# Designing a minibinder for a WG repeat-containing protein

How can a small helical protein cover exposed aromatic side chains while also accommodating the charges around them? That is the problem posed by this site on a WG repeat-containing protein from Oscillospiraceae, where a tryptophan-bearing loop lies among acidic residues and arginines. Every structure and binding outcome here comes from computational prediction, and none has been measured.

Target sequence: MGAAKKGAEVNAAYTPEYLARRRAWAGLFARDNFQEEEMVPLSGGYRLVTRSYAGVVNGCRLTGSRNVLWDRSGKRLGFFETHDDEGEFAEIISHRNGREYLIFRRELYGYSVLDLHSGEEFHFVPRAMLEGRETFIWTGVCYNPENNILAVSGCFWACPWGTLLLDFSNPMTETGWVDIHAALDAGYERYDDMEFRMWRGTDLILDCRNQRDGQVEEVVLERTAYEAWLRAIKE

Starting binder, 85 residues: MKIKEIFELLREGNIDELIEYQEYQIKHGSDIMLERTFRFIARYFKRYKPELLEKFLERQKPVVEKHKEYLNYDSFMKAMEEEKS

A model of the two together, with the target as the first chain:
């Protein structure tokens, strides 16, 4: 169950239903709903200029943002609107293929990728979100060029902090992920938190809180173990 | 407040700051995010710190009443009742 693809893995980002939802939020971004502007520095001299909005659309209070990505020289590289702006993360990665990508969210659930060279975007929105179900919330990423794996920090509702792994060999294509809590034998019973610390070569280093005594211990996952999990979800 | 900061407050059982965060969501947040963050806190306490759930709900109620003009009151009170059990 944990390592296998779930209903949350069905991508709805390009469906008419989701596109209609994005259009229905357009009224949120009216000038009168503007709240504030913030500049968020990113690695490599990139900057994200975020304008936040709050307003009533069809009787419902909504929040969101409009975001412009700029490079060091002031060239505009991208634009995106977010809905429900609480998990605002955007991070630049330098991929082993020689390209740079922005990884970000447009929704509380799912993720998006912008290729800074081509301007092409990829979006993943879990169908579970459209069905009113909660799934994993992305709050941070760490790409390892040695193995082409993206480690993802975040949480499921009612679950403490967790870590996902994605095969990131092709950043602009849909992939599945491994939930490490679910992939470990009795992981949810053993650990409250499984917090990403670092890649050490191809070893994945986590700080995990033991559920029985509350002590944080280092967990080291070797390449053969997590690659086996990643292969299993592709089948 | 970012999701990671909320999670740290949950681990600490810091009801005072979680209530301040909920008050912010009532006054400035979306209706969807207010309900989501409320349910997240309640379900976290129910699962991991059950002794704190009743206290959190008791502290939340007067804040909701104080600011009822900002939110869909009937809908949010239904969510609060659902999470009591």

In the starting model, the binder's first helix meets target Ile137, Pro160, Trp161, Asp193 and Glu195. The loop leading into its third helix lies against target Arg61, and that helix continues past target Leu108, Trp157 and Ala158. All mutations are in the binder. Each design is made from, and compared with, the template, meaning the best design so far.

1. Is predicted binding preserved, improved or reduced by isoleucine 3 to phenylalanine, arginine 11 to glutamate and phenylalanine 40 to leucine? It is greatly reduced. In the first helix, Phe3 adds target Cys155 and Trp157 to its contact with Ile137, while Leu40 in the third still touches target Trp157. Glu11 trades a salt bridge with target Asp193 for one with Arg209, leaving it beside the like-charged aspartate. That reversal may be costly, but its effect cannot be separated from the others.

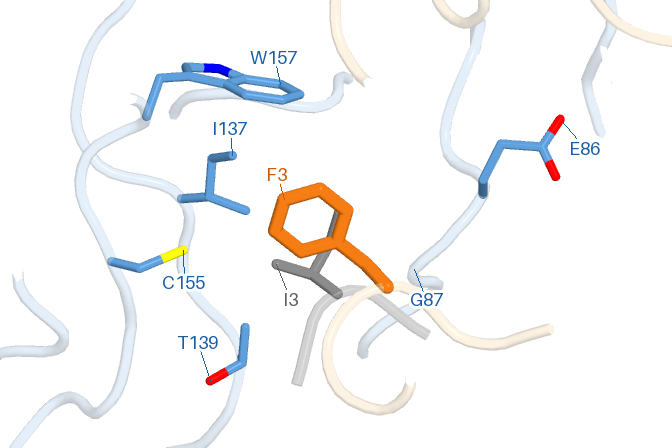
Isoleucine 3 to phenylalanine near target Ile137, Cys155 and Trp157, with the old side chain gray, the new one orange and target residues blue. In every panel, a dashed line is a polar contact in that particular model; a bond that most other predictions lack is treated as absent in the text.

2. What is the expected affinity change for aspartate 31 to tryptophan with tyrosine 48 to threonine? A large decrease. At the start of the third helix, Asp31 forms a salt bridge with target Arg61 and an extra hydrogen bond to its backbone. Trp31 loses both, keeping only the packing and the backbone-to-backbone bond. Farther along, Thr48 gives up the tyrosine's contact with target Pro160.

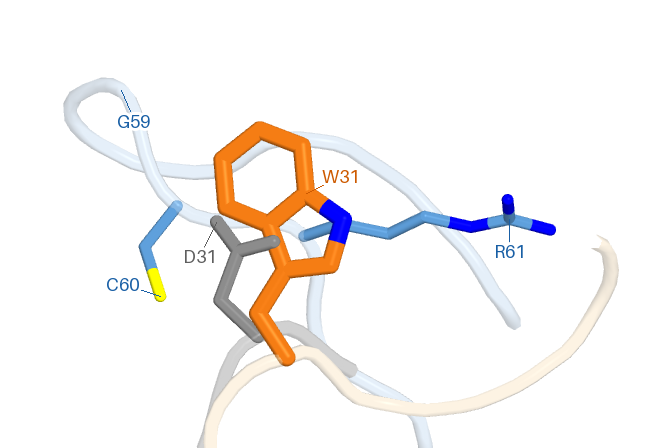
Aspartate 31 to tryptophan beside target Gly59, Cys60 and Arg61.

3. Do aspartate 31 to phenylalanine and tyrosine 48 to glutamine damage predicted binding? They do; it suffers. Phe31 forfeits the same polar interactions with target Arg61, and Gln48 leaves target Pro160 and merely grazes Asp192. An aromatic ring probably substitutes poorly for a carboxylate here, although both designs also change position 48.

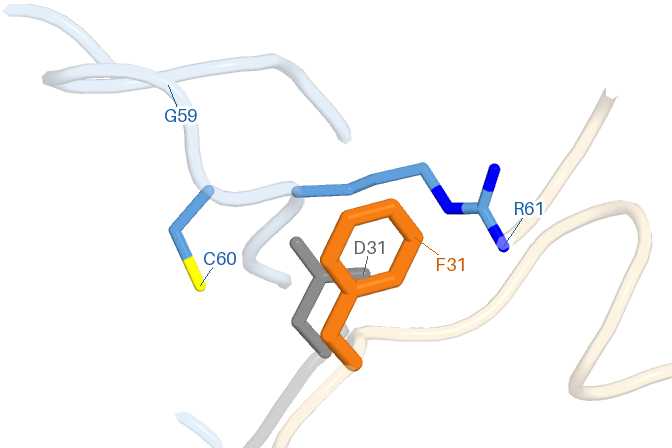
Aspartate 31 to phenylalanine beside target Gly59, Cys60 and Arg61.

4. Is the version with isoleucine 3 to valine and lysine 27 to glycine a better binder than the template? No, they are predicted to be on par. Val3 moves from target Ile137 to Glu88 and Thr139, and its backbone bonds to Glu88. Gly27, in the second helix, gains a backbone hydrogen bond to target Arg61, while binder Ile26 and Tyr70 lose theirs and Asp31 loses its salt bridge. That bridge alone therefore seems dispensable. The template stays.

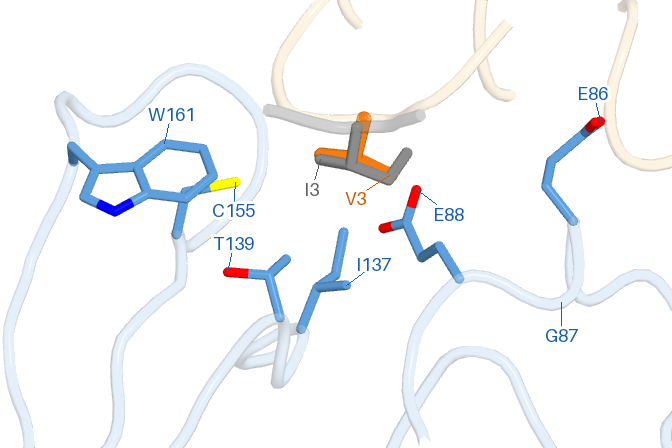
Isoleucine 3 to valine near target Glu88, Ile137 and Thr139.

5. Do lysine 2 to alanine, glutamine 25 to glutamate and glycine 29 to arginine preserve, improve or reduce modelled binding? They reduce it. Arg29, in the loop before the third helix, gains salt bridges with target Asp85 and Glu86. However, Ala2 loses the lysine's bridge to target Glu88, and Glu25 loses the glutamine's hydrogen bond to target Glu86. New charge pairs need not yield a net gain.

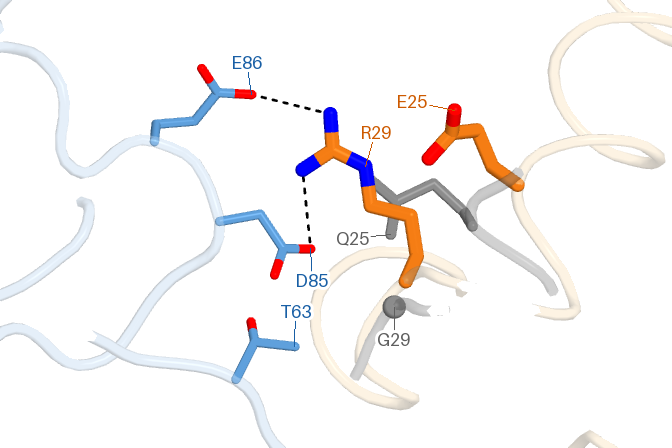
Glycine 29 to arginine and glutamine 25 to glutamate near target Thr63, Asp85 and Glu86.

6. How is affinity expected to change with lysine 2 to phenylalanine and isoleucine 3 to proline? It decreases. Phe2 cannot keep the salt bridge to target Glu88 and only brushes Glu86. Pro3 shifts from target Ile137 to Cys155 and Trp157. As in design 5, the missing lysine may contribute, and proline could also alter how the first helix begins.

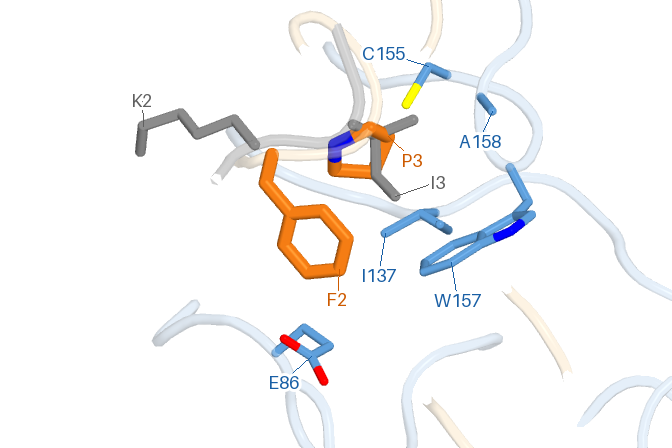
Isoleucine 3 to proline and lysine 2 to phenylalanine near target Glu86, Ile137, Cys155 and Trp157, with the old binder overlaid on the new pose.

7. Is modelled binding harmed by isoleucine 6 to arginine and tyrosine 48 to lysine? It isn't; it holds about steady. Position 6 in the first helix, previously without a stable contact, now forms a salt bridge with target Glu86. Lys48 leaves target Pro160 and scarcely reaches Asp192. Gain and loss may cancel, or Tyr48 may matter little. Neither mutation is kept.

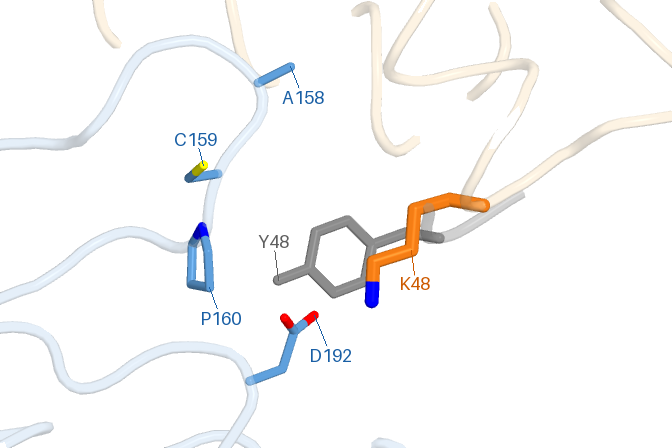
Tyrosine 48 to lysine near target Pro160 and Asp192.

8. Do lysine 27 to phenylalanine, leucine 34 to isoleucine and tyrosine 44 to lysine make a better binder? No, a far poorer one is predicted. Positions 27 and 34 only skim target Arg61, before and after. Lys44 gains a hydrogen bond to the backbone of target Cys159, where the tyrosine had no lasting contact. Elsewhere, binder Phe7 loses target Pro160, and binder Gln25 and Arg47 lose hydrogen bonds. These changes do not readily explain so large a drop.

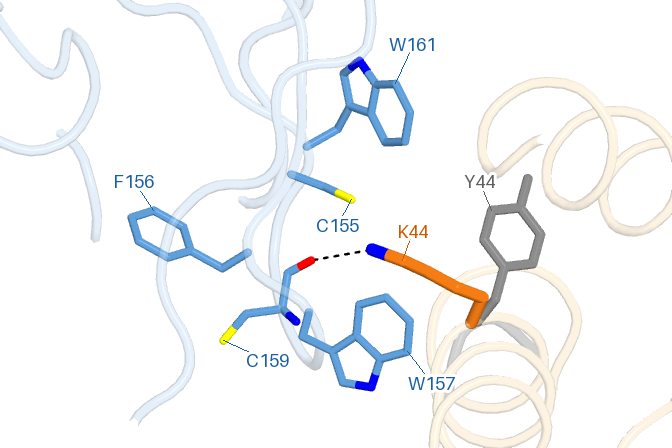
Tyrosine 44 to lysine near target Trp157, Cys159 and Trp161, with the old binder overlaid on the new pose.

9. Is predicted binding maintained, strengthened or weakened by phenylalanine 7 to isoleucine and tyrosine 48 to leucine? It is weakened. In the first helix, Phe7 rests on target Pro160 and Trp161, whereas Ile7 touches Cys155 instead. Leu48 also leaves target Pro160, making marginal contact with Ala158. A flat aromatic ring plausibly suits this proline and tryptophan surface better than a branched chain does.

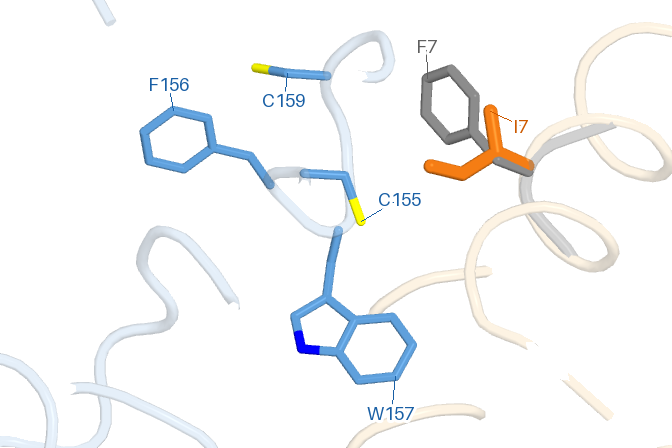
Phenylalanine 7 to isoleucine near target Cys155, Phe156, Trp157 and Cys159, with the old binder overlaid on the new pose.

10. What affinity change is expected from serine 30 to phenylalanine and methionine 33 to tyrosine? A large decrease. In the template, loop residue Ser30 nestles against target Leu62 and Thr63 and hydrogen-bonds to Asp84, while Met33 lies on target Asp84, Glu86 and Leu108. The mutant cannot be placed reliably on the target, so its contacts are unknown. The rings may be too bulky for this spot.

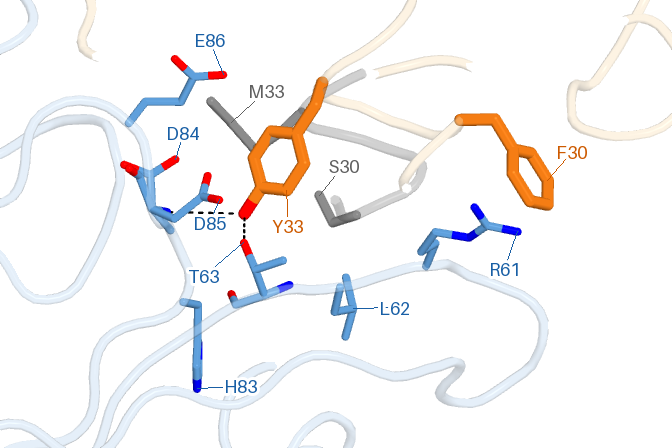
Methionine 33 to tyrosine and serine 30 to phenylalanine near target Leu62, Thr63, Asp84 and Glu86.

11. Do isoleucine 3 to threonine, arginine 11 to valine and isoleucine 26 to valine impair predicted binding? They do, severely. Again the binder's position is uncertain. In the template, these residues provide packing on target Ile137, the salt bridge to Asp193 and a backbone bond to Arg61, respectively. Valine cannot make that salt bridge, but no single mutation can be blamed.

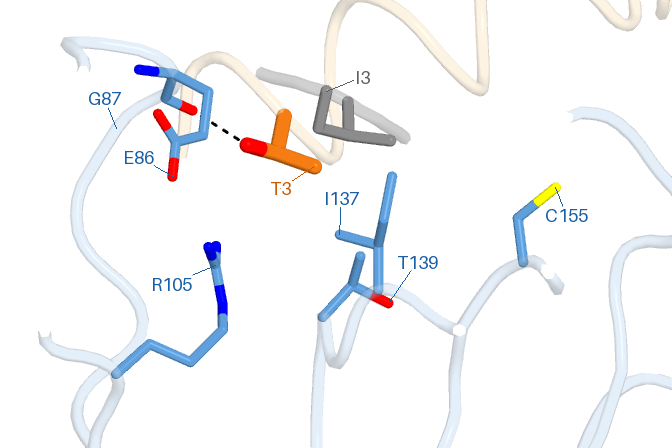
Isoleucine 3 to threonine near target Glu86, Ile137, Thr139 and Cys155.

12. Does the version with glutamine 25 to methionine and arginine 36 to aspartate outperform the template? No, it is modelled as a poorer binder. Met25 cannot keep the hydrogen bond to target Glu86. In the third helix, Arg36 touches target Leu108 and pairs with Glu134, though it lies near target Arg21. Asp36 instead hydrogen-bonds to target Tyr109 and Trp157 but sits close to the like-charged Glu134, which may offset those gains.

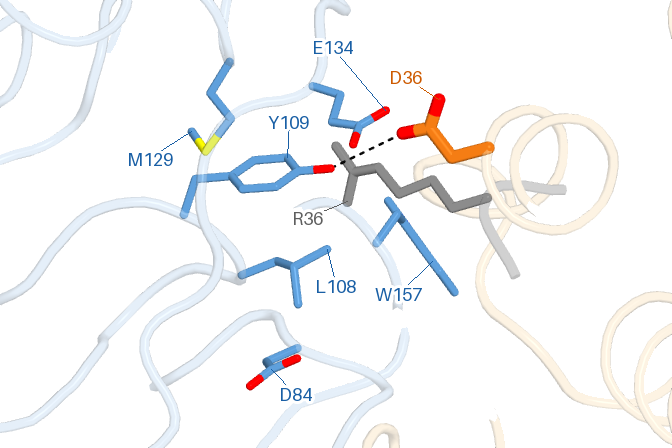
Arginine 36 to aspartate near target Leu108, Tyr109, Glu134 and Trp157.

13. Is computed binding preserved, improved or reduced by phenylalanine 7 to tyrosine and tyrosine 70 to alanine? It is improved. Tyr7 keeps the ring on target Pro160 and Trp161 and adds hydrogen bonds to Asp193 and the Trp161 backbone. Ala70, in the fourth helix, retains the backbone bond to target Arg61. The added hydroxyl is the likelier cause, though it is not tested alone. Both mutations enter the template.

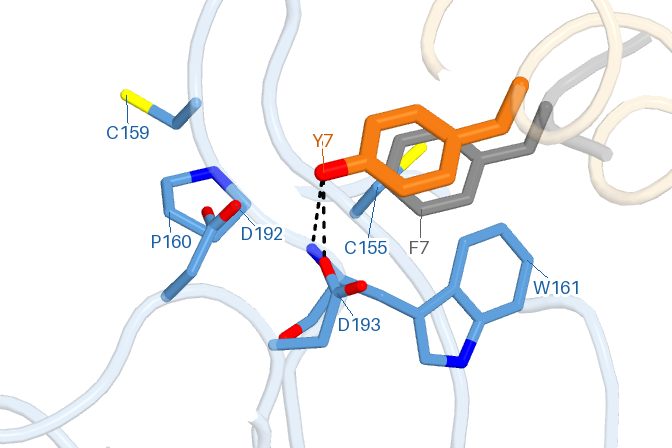
Phenylalanine 7 to tyrosine near target Pro160, Trp161 and Asp193.

14. What is the expected affinity change for isoleucine 32 to phenylalanine, glutamate 35 to arginine and leucine 71 to glutamate? A large decrease. In the third helix, Phe32 moves from target Cys60 and Leu62 to Asp84 and Leu108, while position 35 stays out of steady contact. Glu71, in a loop, turns a faint contact with target Arg61 into a salt bridge. Binder Asp31 loses its own bridge to that arginine, and binder Met33 loses target Leu108. The two acids may compete, but the cause remains uncertain.

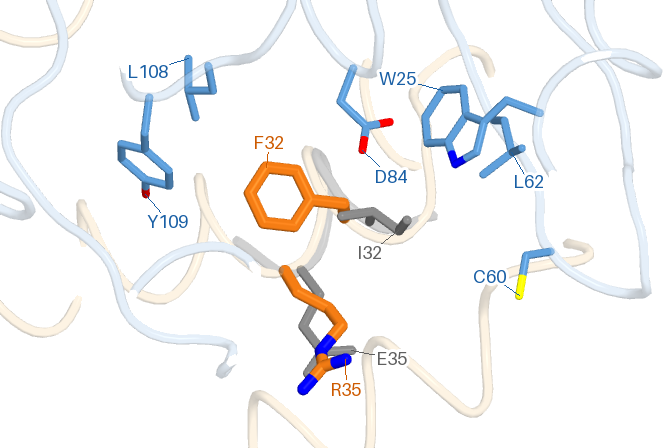
Isoleucine 32 to phenylalanine and glutamate 35 to arginine near target Cys60, Leu62, Asp84 and Leu108.

15. Do glutamate 8 to aspartate, isoleucine 32 to phenylalanine and arginine 36 to glutamate damage predicted binding? They don't; it improves. Position 8 has no stable contact either way. Phe32 again reaches target Asp84 and Leu108, so it is unlikely to explain the previous drop by itself. Glu36 surrenders the salt bridge with target Glu134, but hydrogen-bonds to Tyr109 and lies against Tyr109 and Trp157. Being longer than the aspartate of design 12, it may hold its charge clear of Glu134. All three mutations enter the template.

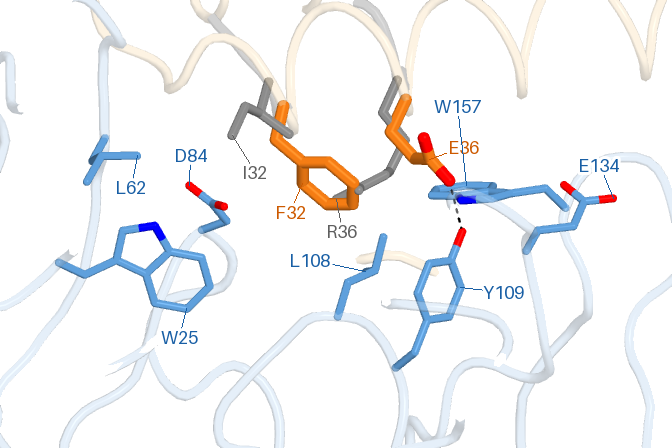
Arginine 36 to glutamate and isoleucine 32 to phenylalanine near target Asp84, Leu108, Tyr109 and Trp157.

16. Do lysine 4 to histidine, arginine 11 to proline and glutamate 36 to tyrosine give a better binder than the template? No, a much poorer one is predicted. His4 loses the lysine's contact with target Trp161 and its salt bridge to Glu195. Pro11 loses target Asp193 and Arg209 and probably distorts the first helix. Tyr36 touches target Leu108, Ile137 and Trp157 but drops the bond to Tyr109. The whole binder shifts, pulling its Tyr7 off target Pro160.

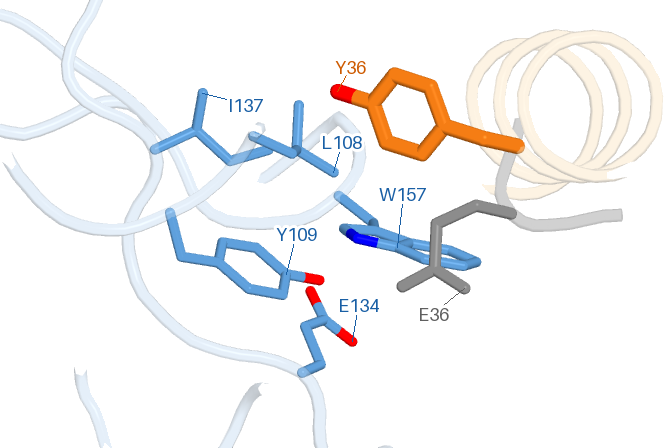
Glutamate 36 to tyrosine near target Leu108, Tyr109, Ile137 and Trp157.

Design 15 is the best overall, with a confidently modelled interface and far better predicted binding than the start. It carries phenylalanine 7 to tyrosine, glutamate 8 to aspartate, isoleucine 32 to phenylalanine, arginine 36 to glutamate and tyrosine 70 to alanine.

Final binder: MKIKEIYDLLREGNIDELIEYQEYQIKHGSDFMLEETFRFIARYFKRYKPELLEKFLERQKPVVEKHKEALNYDSFMKAMEEEKS

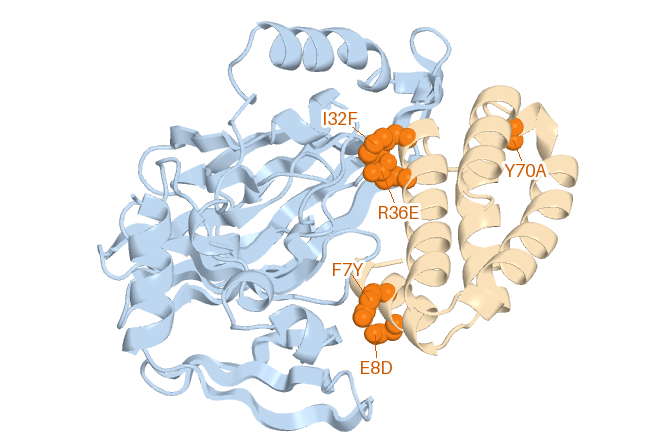
The final complex, with the target pale blue, the binder pale orange and side chains that differ from the start as orange spheres.

The predictions favor a binder that combines nonpolar packing with well-placed polar groups, although no mutation is tested alone. In the first helix, they favor tyrosine at 7 to cover target Pro160 and Trp161 while bonding to Asp193. Around it belong isoleucine or valine at 3 and positive side chains at 2, 4 and 11, facing target Glu88, Glu195 and Asp193.

Near target Arg61, the predictions favor backbone hydrogen bonds, a small polar residue at binder position 30 and aspartate at 31. Along the third helix, they favor Phe32 and Met33 against target Leu108, glutamate at 36 for target Tyr109, and Phe40 on target Trp157. They argue against replacing Arg11, removing the ring at 7, adding rings at 30 and 33 together or at 31, and assuming that an extra salt bridge compensates for contacts lost elsewhere.